The starting design was a 65-residue minibinder modelled against an Mth938-like domain-containing protein from Alphaproteobacteria. All structures and binding changes described here were computational predictions, not experimental observations.

Target sequence: MADQPSPKSFESGFVPGRHIIDTYGNGGFRFAGMSHRGSILMLPSGVRAWDVTEPQAIDRTALRPIQAEAAGIELLLVGTGLDIAAIDPALRGWLKDFGVGLDVMQTGAAARTYNILVAENRKVAAALIAVA

Starting binder sequence: QKESLEERVERLMKENWPRIKAAREEFKKETGKEPKAFGKASEKDGKLILTITNEDDKGIELTLN

This is the structural model for those sequences.
Amino acid sequence: MADQPSPKSFESGFVPGRHIIDTYGNGGFRFAGMSHRGSILMLPSGVRAWDVTEPQAIDRTALRPIQAEAAGIELLLVGTGLDIAAIDPALRGWLKDFGVGLDVMQTGAAARTYNILVAENRKVAAALIAVA
Amino acid sequence: QKESLEERVERLMKENWPRIKAAREEFKKETGKEPKAFGKASEKDGKLILTITNEDDKGIELTLN
Repeated sequence: MADQPSPKSFESGFVPGRHIIDTYGNGGFRFAGMSHRGSILMLPSGVRAWDVTEPQAIDRTALRPIQAEAAGIELLLVGTGLDIAAIDPALRGWLKDFGVGLDVMQTGAAARTYNILVAENRKVAAALIAVA
Repeated sequence: QKESLEERVERLMKENWPRIKAAREEFKKETGKEPKAFGKASEKDGKLILTITNEDDKGIELTLN
């Protein structure tokens, strides 16, 4: 007798809604009374887990969620870790092609700037590499 | 046309967010520890079940329909 198919499952990497960043460090972020170990994307639709752990891994594929929600984003803040780091120079032009400006800074500065701009009702997103 | 499992999970997360948030807040109160932001979703009998844990691997399950 054949068994029923197993239930499908996967890691959900999404929390809906606009949230500010309460704290960062210890390899992660806290927001909305929850915690995540790892990098995050702060998007108009919600917060997503982000696979990127170093600035050199930031490419168009890593930023596809930004492109997908570009209509709601005027500015992308990229937090590159404990220190500001260079990212692929082609990304600024690529983001500009769909109307998204780019600012690159240390993760802590990006998190603080993100919170300020959200409070001002600015159309901002953030891509934040976690720091220890 | 067809909604993927991932799309369904995200839609139901949005639709059920107040209940999910309240359950997470109660879980935090009961355990003294913040839940992880991201959880595991599974489908059983046409229903979506969201499992949320904390760092001690204690958890709660929510059925999202």

The binder rested on the target through its first helix, a loop and its first strand. On the helix, L5, E6 and V9 lay against target F10, while E10 touched target F14 and formed a salt bridge with target R48. Binder M13, K14, W17 and R24 together covered target F14, V15, P16 and M34. In the loop, binder E34 paired with target R30, and binder F38 sat among target G13, F14, V15, H36, V47, R48 and A49. Backbone hydrogen bonds joined binder P35 and A37 to target S35, and binder G39, A41 and E43 to target S12, F10 and K8, respectively.

Mutations were made in the binder, and each variant was compared with the baseline, meaning the best design up to that point.

## Variant 1: V9T

V9T was computed to be strongly favorable. On the binder's first helix, both the original valine and the new threonine packed against target F10. Elsewhere, binder M13 gained contact with target V15, and binder A41 added side-on packing to its backbone bond with target F10.

Threonine has nearly the same branched shape as valine, with a hydroxyl in place of a methyl group, so it could plausibly occupy the same space. No new hydrogen bond to the target appeared, however. Closer seating of the neighboring residues may have helped, although the contacts only partly explained so large a gain. V9T was carried into the baseline.

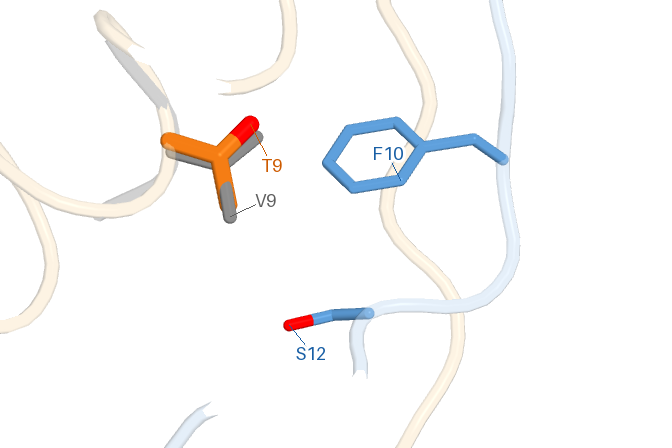
Binder mutation V9T beside target F10 and S12, with the old side chain in gray, the new one in orange and target residues in blue. Throughout, dashed lines are the polar contacts of just the one model drawn; the text follows the consensus of the predictions, so the two can differ.

## Variant 2: E10Q and A41F

With E10Q and A41F together, the binder was predicted to bind much more weakly. Glutamine at helix position 10 still touched target F14 but, having no charge, lost the salt bridge to target R48. On the binder's strand, F41 kept the backbone bond to target F10, yet packed against target S12 instead of F10.

Binder E6 took up a salt bridge with target R48, and binder F38 reached target F31. Meanwhile, binder E6 and T9 left target F10, and binder L5 left target K8. The start of the helix appeared to have shifted, but the loss could not be assigned to either mutation individually. Neither was kept.

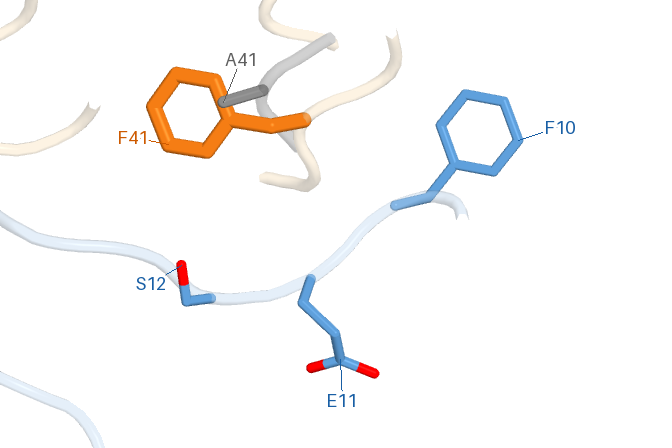
Binder mutation A41F with target F10, E11 and S12.

## Variant 3: K36E

The predicted effect of K36E was strongly negative. This loop position only grazed target S35, whether it held lysine or glutamate, and the one contact lost was between binder M13 and target V15. Reversing the charge might have disturbed the loop's conformation or its electrostatic surroundings, but the contacts offered no clear explanation. The baseline retained K36.

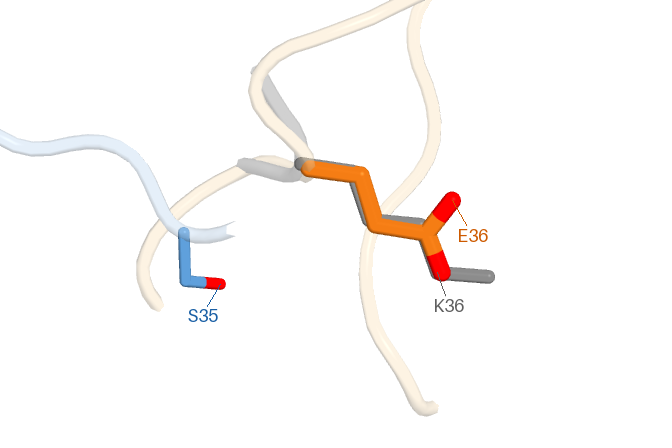
Binder mutation K36E next to target S35.

## Variant 4: E34T and G39A

The combination of E34T and G39A was predicted to bind more tightly. Binder E34 had formed a salt bridge with target R30, packed on target G33 and M34, and hydrogen-bonded to the M34 backbone. The shorter threonine hydrogen-bonded to target R30 and packed on target M34 and S35. Further along the loop, A39 preserved the backbone bond that glycine had made with target S12.

Threonine may have offered a polar partner for the arginine with less side-chain freedom to lose on binding, and alanine may have stiffened the loop. Because the mutations arrived together, neither could be credited alone. Both joined V9T in the baseline.

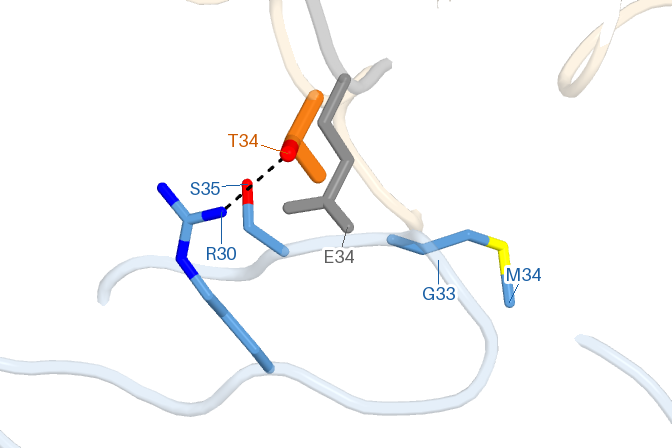
Binder mutation E34T with target R30, G33, M34 and S35.

## Variant 5: K36E

On the updated baseline, K36E was computed to be unfavorable, though less severely than in variant 3. Both side chains again made only glancing contact with target S35. This time, the packing lost was that of binder L5 on target K8, far along the interface from the mutation. The repeated result suggested a preference for lysine over glutamate that direct contacts did not account for, and the mutation was discarded.

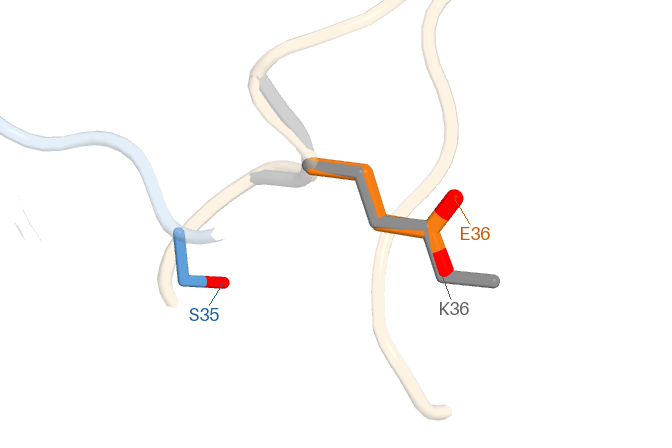
Binder position 36, changed from lysine to glutamate, beside target S35.

## Variant 6: E6N and R24Y

E6N combined with R24Y had a large negative predicted effect. In the baseline, these residues lay toward opposite ends of the first helix, with binder E6 against target F10 and binder R24 against target M34. The variant could not be placed reliably on the target, so its contacts were unknown.

Asparagine is shorter than glutamate and less suited to a helix, while tyrosine replaces a flexible charged chain with a rigid ring. Either change could have been responsible, and the baseline stayed as it was.

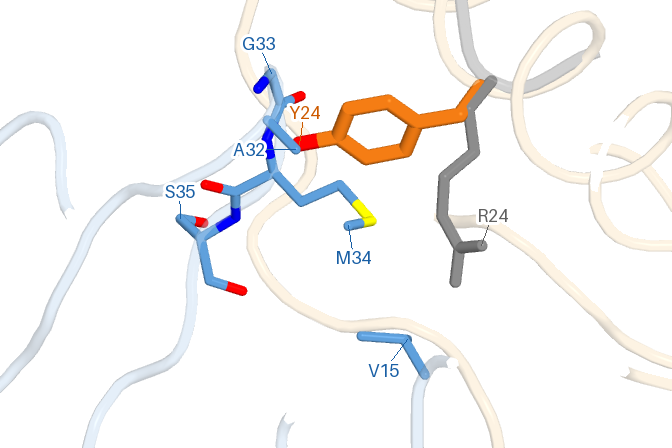
Binder mutation R24Y, overlaid on the baseline pose, with target V15, A32, G33, M34 and S35.

## Variant 7: K36E and A39G

Much weaker binding was predicted for K36E paired with A39G. Locally, little changed: binder position 36 still brushed target S35, and the restored glycine kept the backbone bond to target S12. Binder T34 gained packing on target R30, and binder F38 on target E11.

The helix rearranged as in variant 2. Binder E6 formed a salt bridge with target R48, E6 and T9 lost target F10, and binder L5 lost target K8. The decline exceeded that for K36E alone in variant 5, so a more flexible loop may have tolerated the charge reversal less well. Both mutations were dropped.

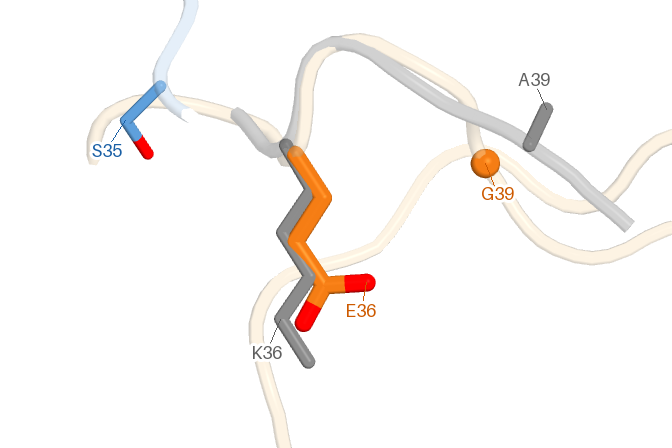
Binder mutations A39G and K36E, with target S35.

## Variant 8: A39G and K58E

A39G with K58E was computed to be essentially neutral. Glycine maintained the backbone bond to target S12, and position 58, on the binder's third strand, had no persistent target contact as either lysine or glutamate.

Unless the two effects cancelled, the methyl group of A39 contributed little here. This pointed tentatively to T34 as the larger contributor in variant 4. The baseline kept A39 and K58.

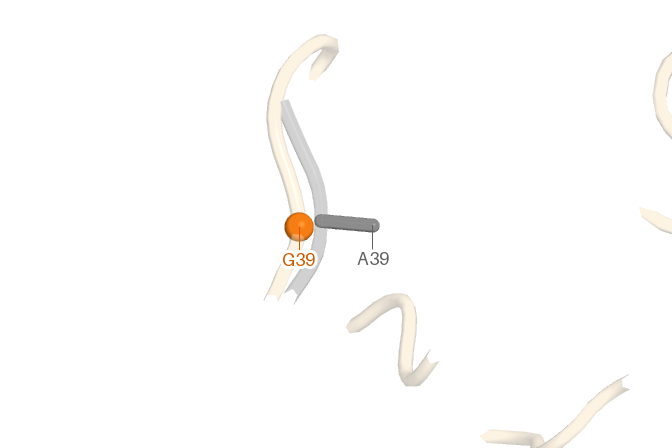
Binder mutation A39G, with no target residue near enough to be drawn.

## Variant 9: E10R and K14G

The pair E10R and K14G was computed to be highly unfavorable. Binder E10 had touched target F14 and paired with target R48, while binder K14 had lain across target F14 and P16. No trustworthy bound arrangement emerged for the variant.

Arginine would put a positive charge near the target's own arginine. Glycine would remove the side chain covering the two target rings and could also destabilize the helix. Both were plausible causes, and neither mutation was adopted.

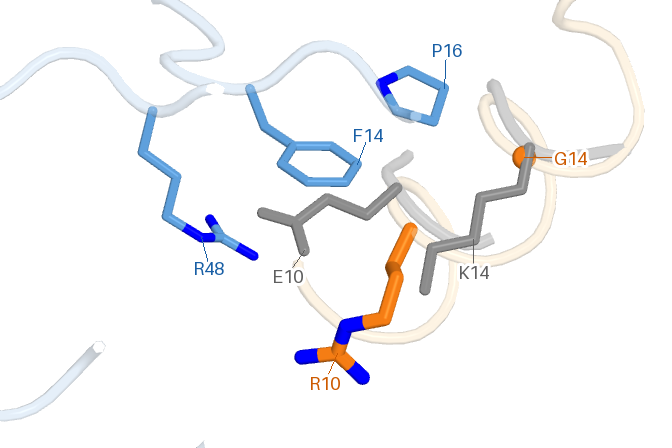
Binder mutations E10R and K14G, superimposed on the baseline pose, with target F14, P16 and R48.

## Variant 10: E10L

E10L alone was predicted to weaken binding greatly. Leucine retained the packing on target F14 but could not form the salt bridge with target R48. Binder L5 also lost target K8, and binder A41 stopped packing on target F10. New contacts with target S12, from binder M13 and the backbone of binder A39, did not compensate.

This single mutation suggested that hydrophobic contact with target F14 was insufficient and that the negative charge mattered, consistent with variants 2 and 9. E10 was retained.

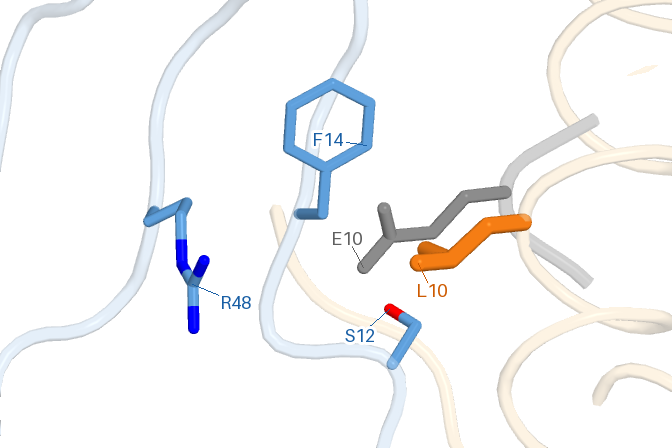
Binder mutation E10L with target S12, F14 and R48.

## Variant 11: F38H

For F38H, the predicted effect was large and negative. The binder's phenylalanine had occupied a site lined by target G13, F14, V15, H36, V47, R48 and A49, whereas the histidine variant had no dependable modelled position on the target.

Histidine is also aromatic, but it is smaller and carries polar nitrogens that need hydrogen-bonding partners when buried. It was probably a poor match for this largely nonpolar site, and F38 remained in the baseline.

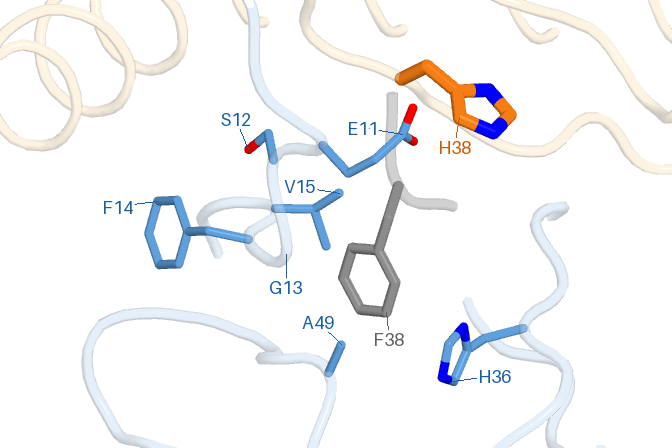
Binder mutation F38H, laid over the baseline pose, with target E11, S12, G13, F14, V15, H36 and A49.

## Variant 12: T34E and A41F

The variant carrying T34E and A41F was predicted to bind far more weakly. Binder T34 had hydrogen-bonded to target R30 and packed on target M34 and S35, while binder A41 had both packed on and backbone-bonded to target F10. The new complex was too uncertain for its contacts to be read.

Glutamate at position 34 had been compatible with a defined pose in earlier designs, which cast more suspicion on the bulky F41, also present in variant 2. The two effects were not separated, however, and both mutations were set aside.

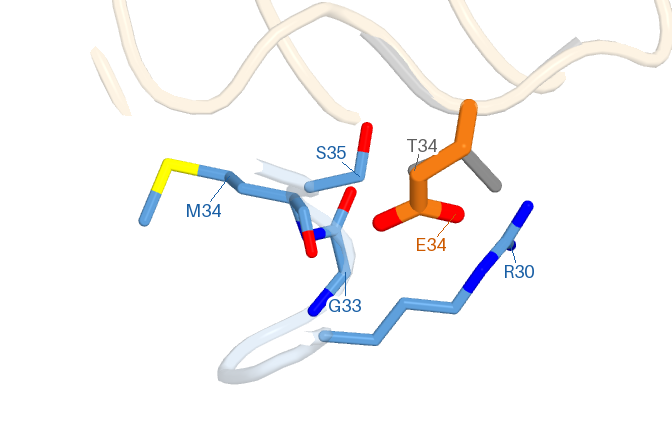
Binder mutation T34E, placed on the baseline pose, with target R30, G33, M34 and S35.

## Variant 13: K40T

K40T left predicted binding about the same. On the binder's first strand, lysine had only skimmed target S9, F10 and E11, and threonine did likewise while also brushing target S12. Threonine generally suits strands, and the lysine had no salt bridge with the target to lose, which may explain the tolerance. With no clear gain, the mutation was not carried forward.

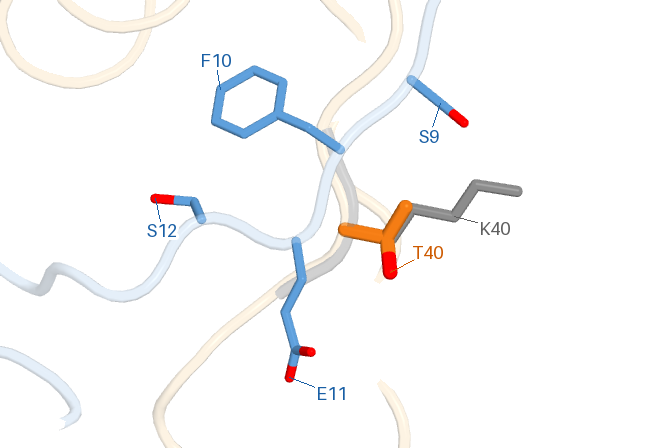
Binder mutation K40T alongside target S9, F10, E11 and S12.

## Variant 14: E10V and F38V

Together, E10V and F38V were computed to be very unfavorable. Valine at binder position 10 kept contact with target F14 but gave up the salt bridge to target R48. Valine at position 38 lost all the packing that phenylalanine had made and touched only target E11.

The short side chain was apparently unable to fill the site, so hydrophobicity alone did not seem sufficient at position 38. Substitutions at each position had already been costly on their own, and the share of each here was unknown. The baseline was unchanged.

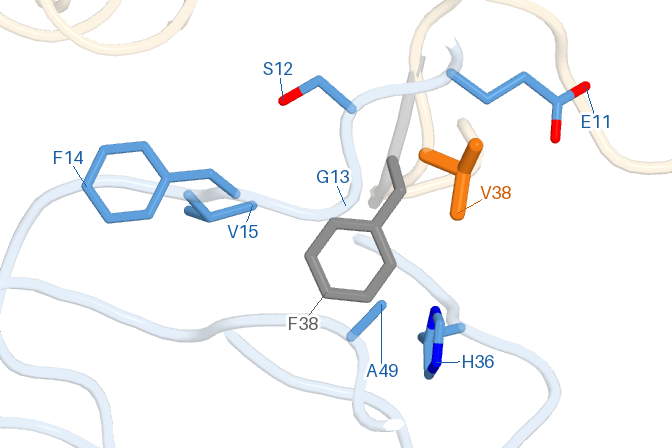
Binder mutation F38V with target E11, S12, G13, F14, V15, H36 and A49.

## Variant 15: A41M

A41M had a strongly negative predicted effect. Alanine had packed against target F10 while their backbones hydrogen-bonded, but with methionine no reliable pose was obtained. The longer side chain probably crowded the junction where the binder's helix and strand both met target F10. This isolated result agreed with the two variants containing A41F, and alanine was kept.

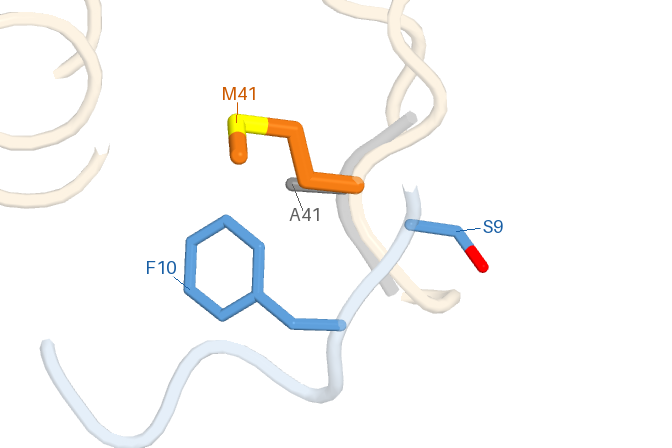
Binder mutation A41M, overlaid on the baseline pose, with target S9 and F10.

## Variant 16: E6M

The computed effect of E6M was negligible. Methionine packed on target F10 as glutamate had, and the backbone of binder A39 gained a further hydrogen bond to target S12. Both side chains are long enough to lay methylene groups against a ring, which may have mattered more here than charge. The baseline kept E6.

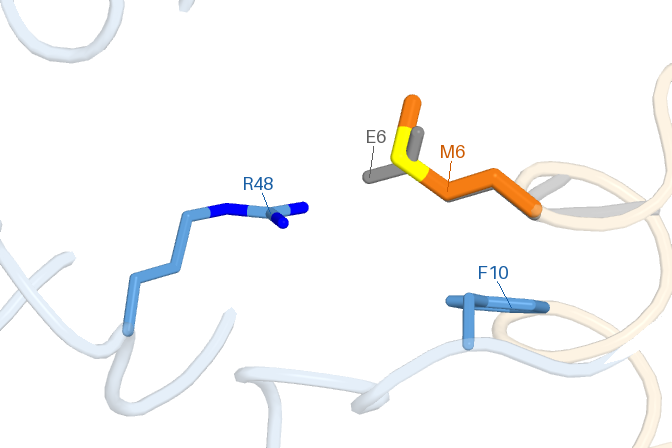
Binder mutation E6M with target F10 and R48.

## Final design

The best design was variant 4, which carried V9T, E34T and G39A. It was predicted to bind much more tightly than the starting design, and its interface was modelled with confidence.

Final binder sequence: QKESLEERTERLMKENWPRIKAAREEFKKETGKTPKAFAKASEKDGKLILTITNEDDKGIELTLN

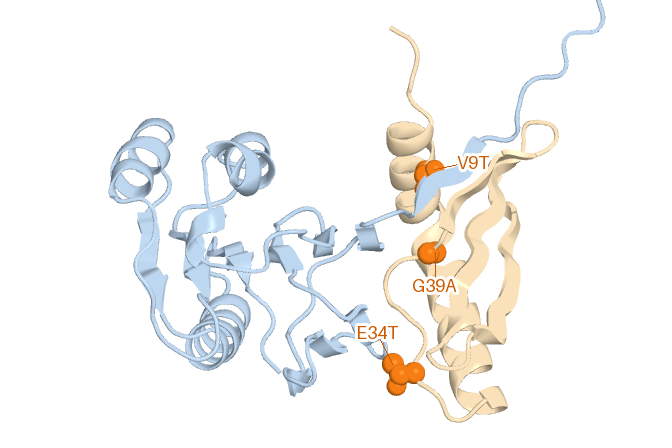
The complete final complex, with the target in pale blue, the binder in pale orange and side chains that differ from the starting design as orange spheres.

## What the predictions favored

The predictions favored a large nonpolar ring at binder position 38, a glutamate at position 10 to pair with target R48, and a small side chain at position 41 beside target F10. Threonine was preferred to valine at position 9. Threonine at position 34, hydrogen-bonded to target R30, was favored in combination with A39. Around these positions, the binder's helix covered target F10, F14, V15, P16 and M34, while its loop and strand made backbone bonds to target K8, F10, S12 and S35.

The changes to avoid were a smaller or more polar residue at position 38, loss of the negative charge at position 10, added bulk at position 41 and, for unclear reasons, glutamate at position 36. The pairs E6N with R24Y and E10R with K14G were also disfavored. Methionine at position 6 and threonine at position 40 were tolerated without a predicted benefit.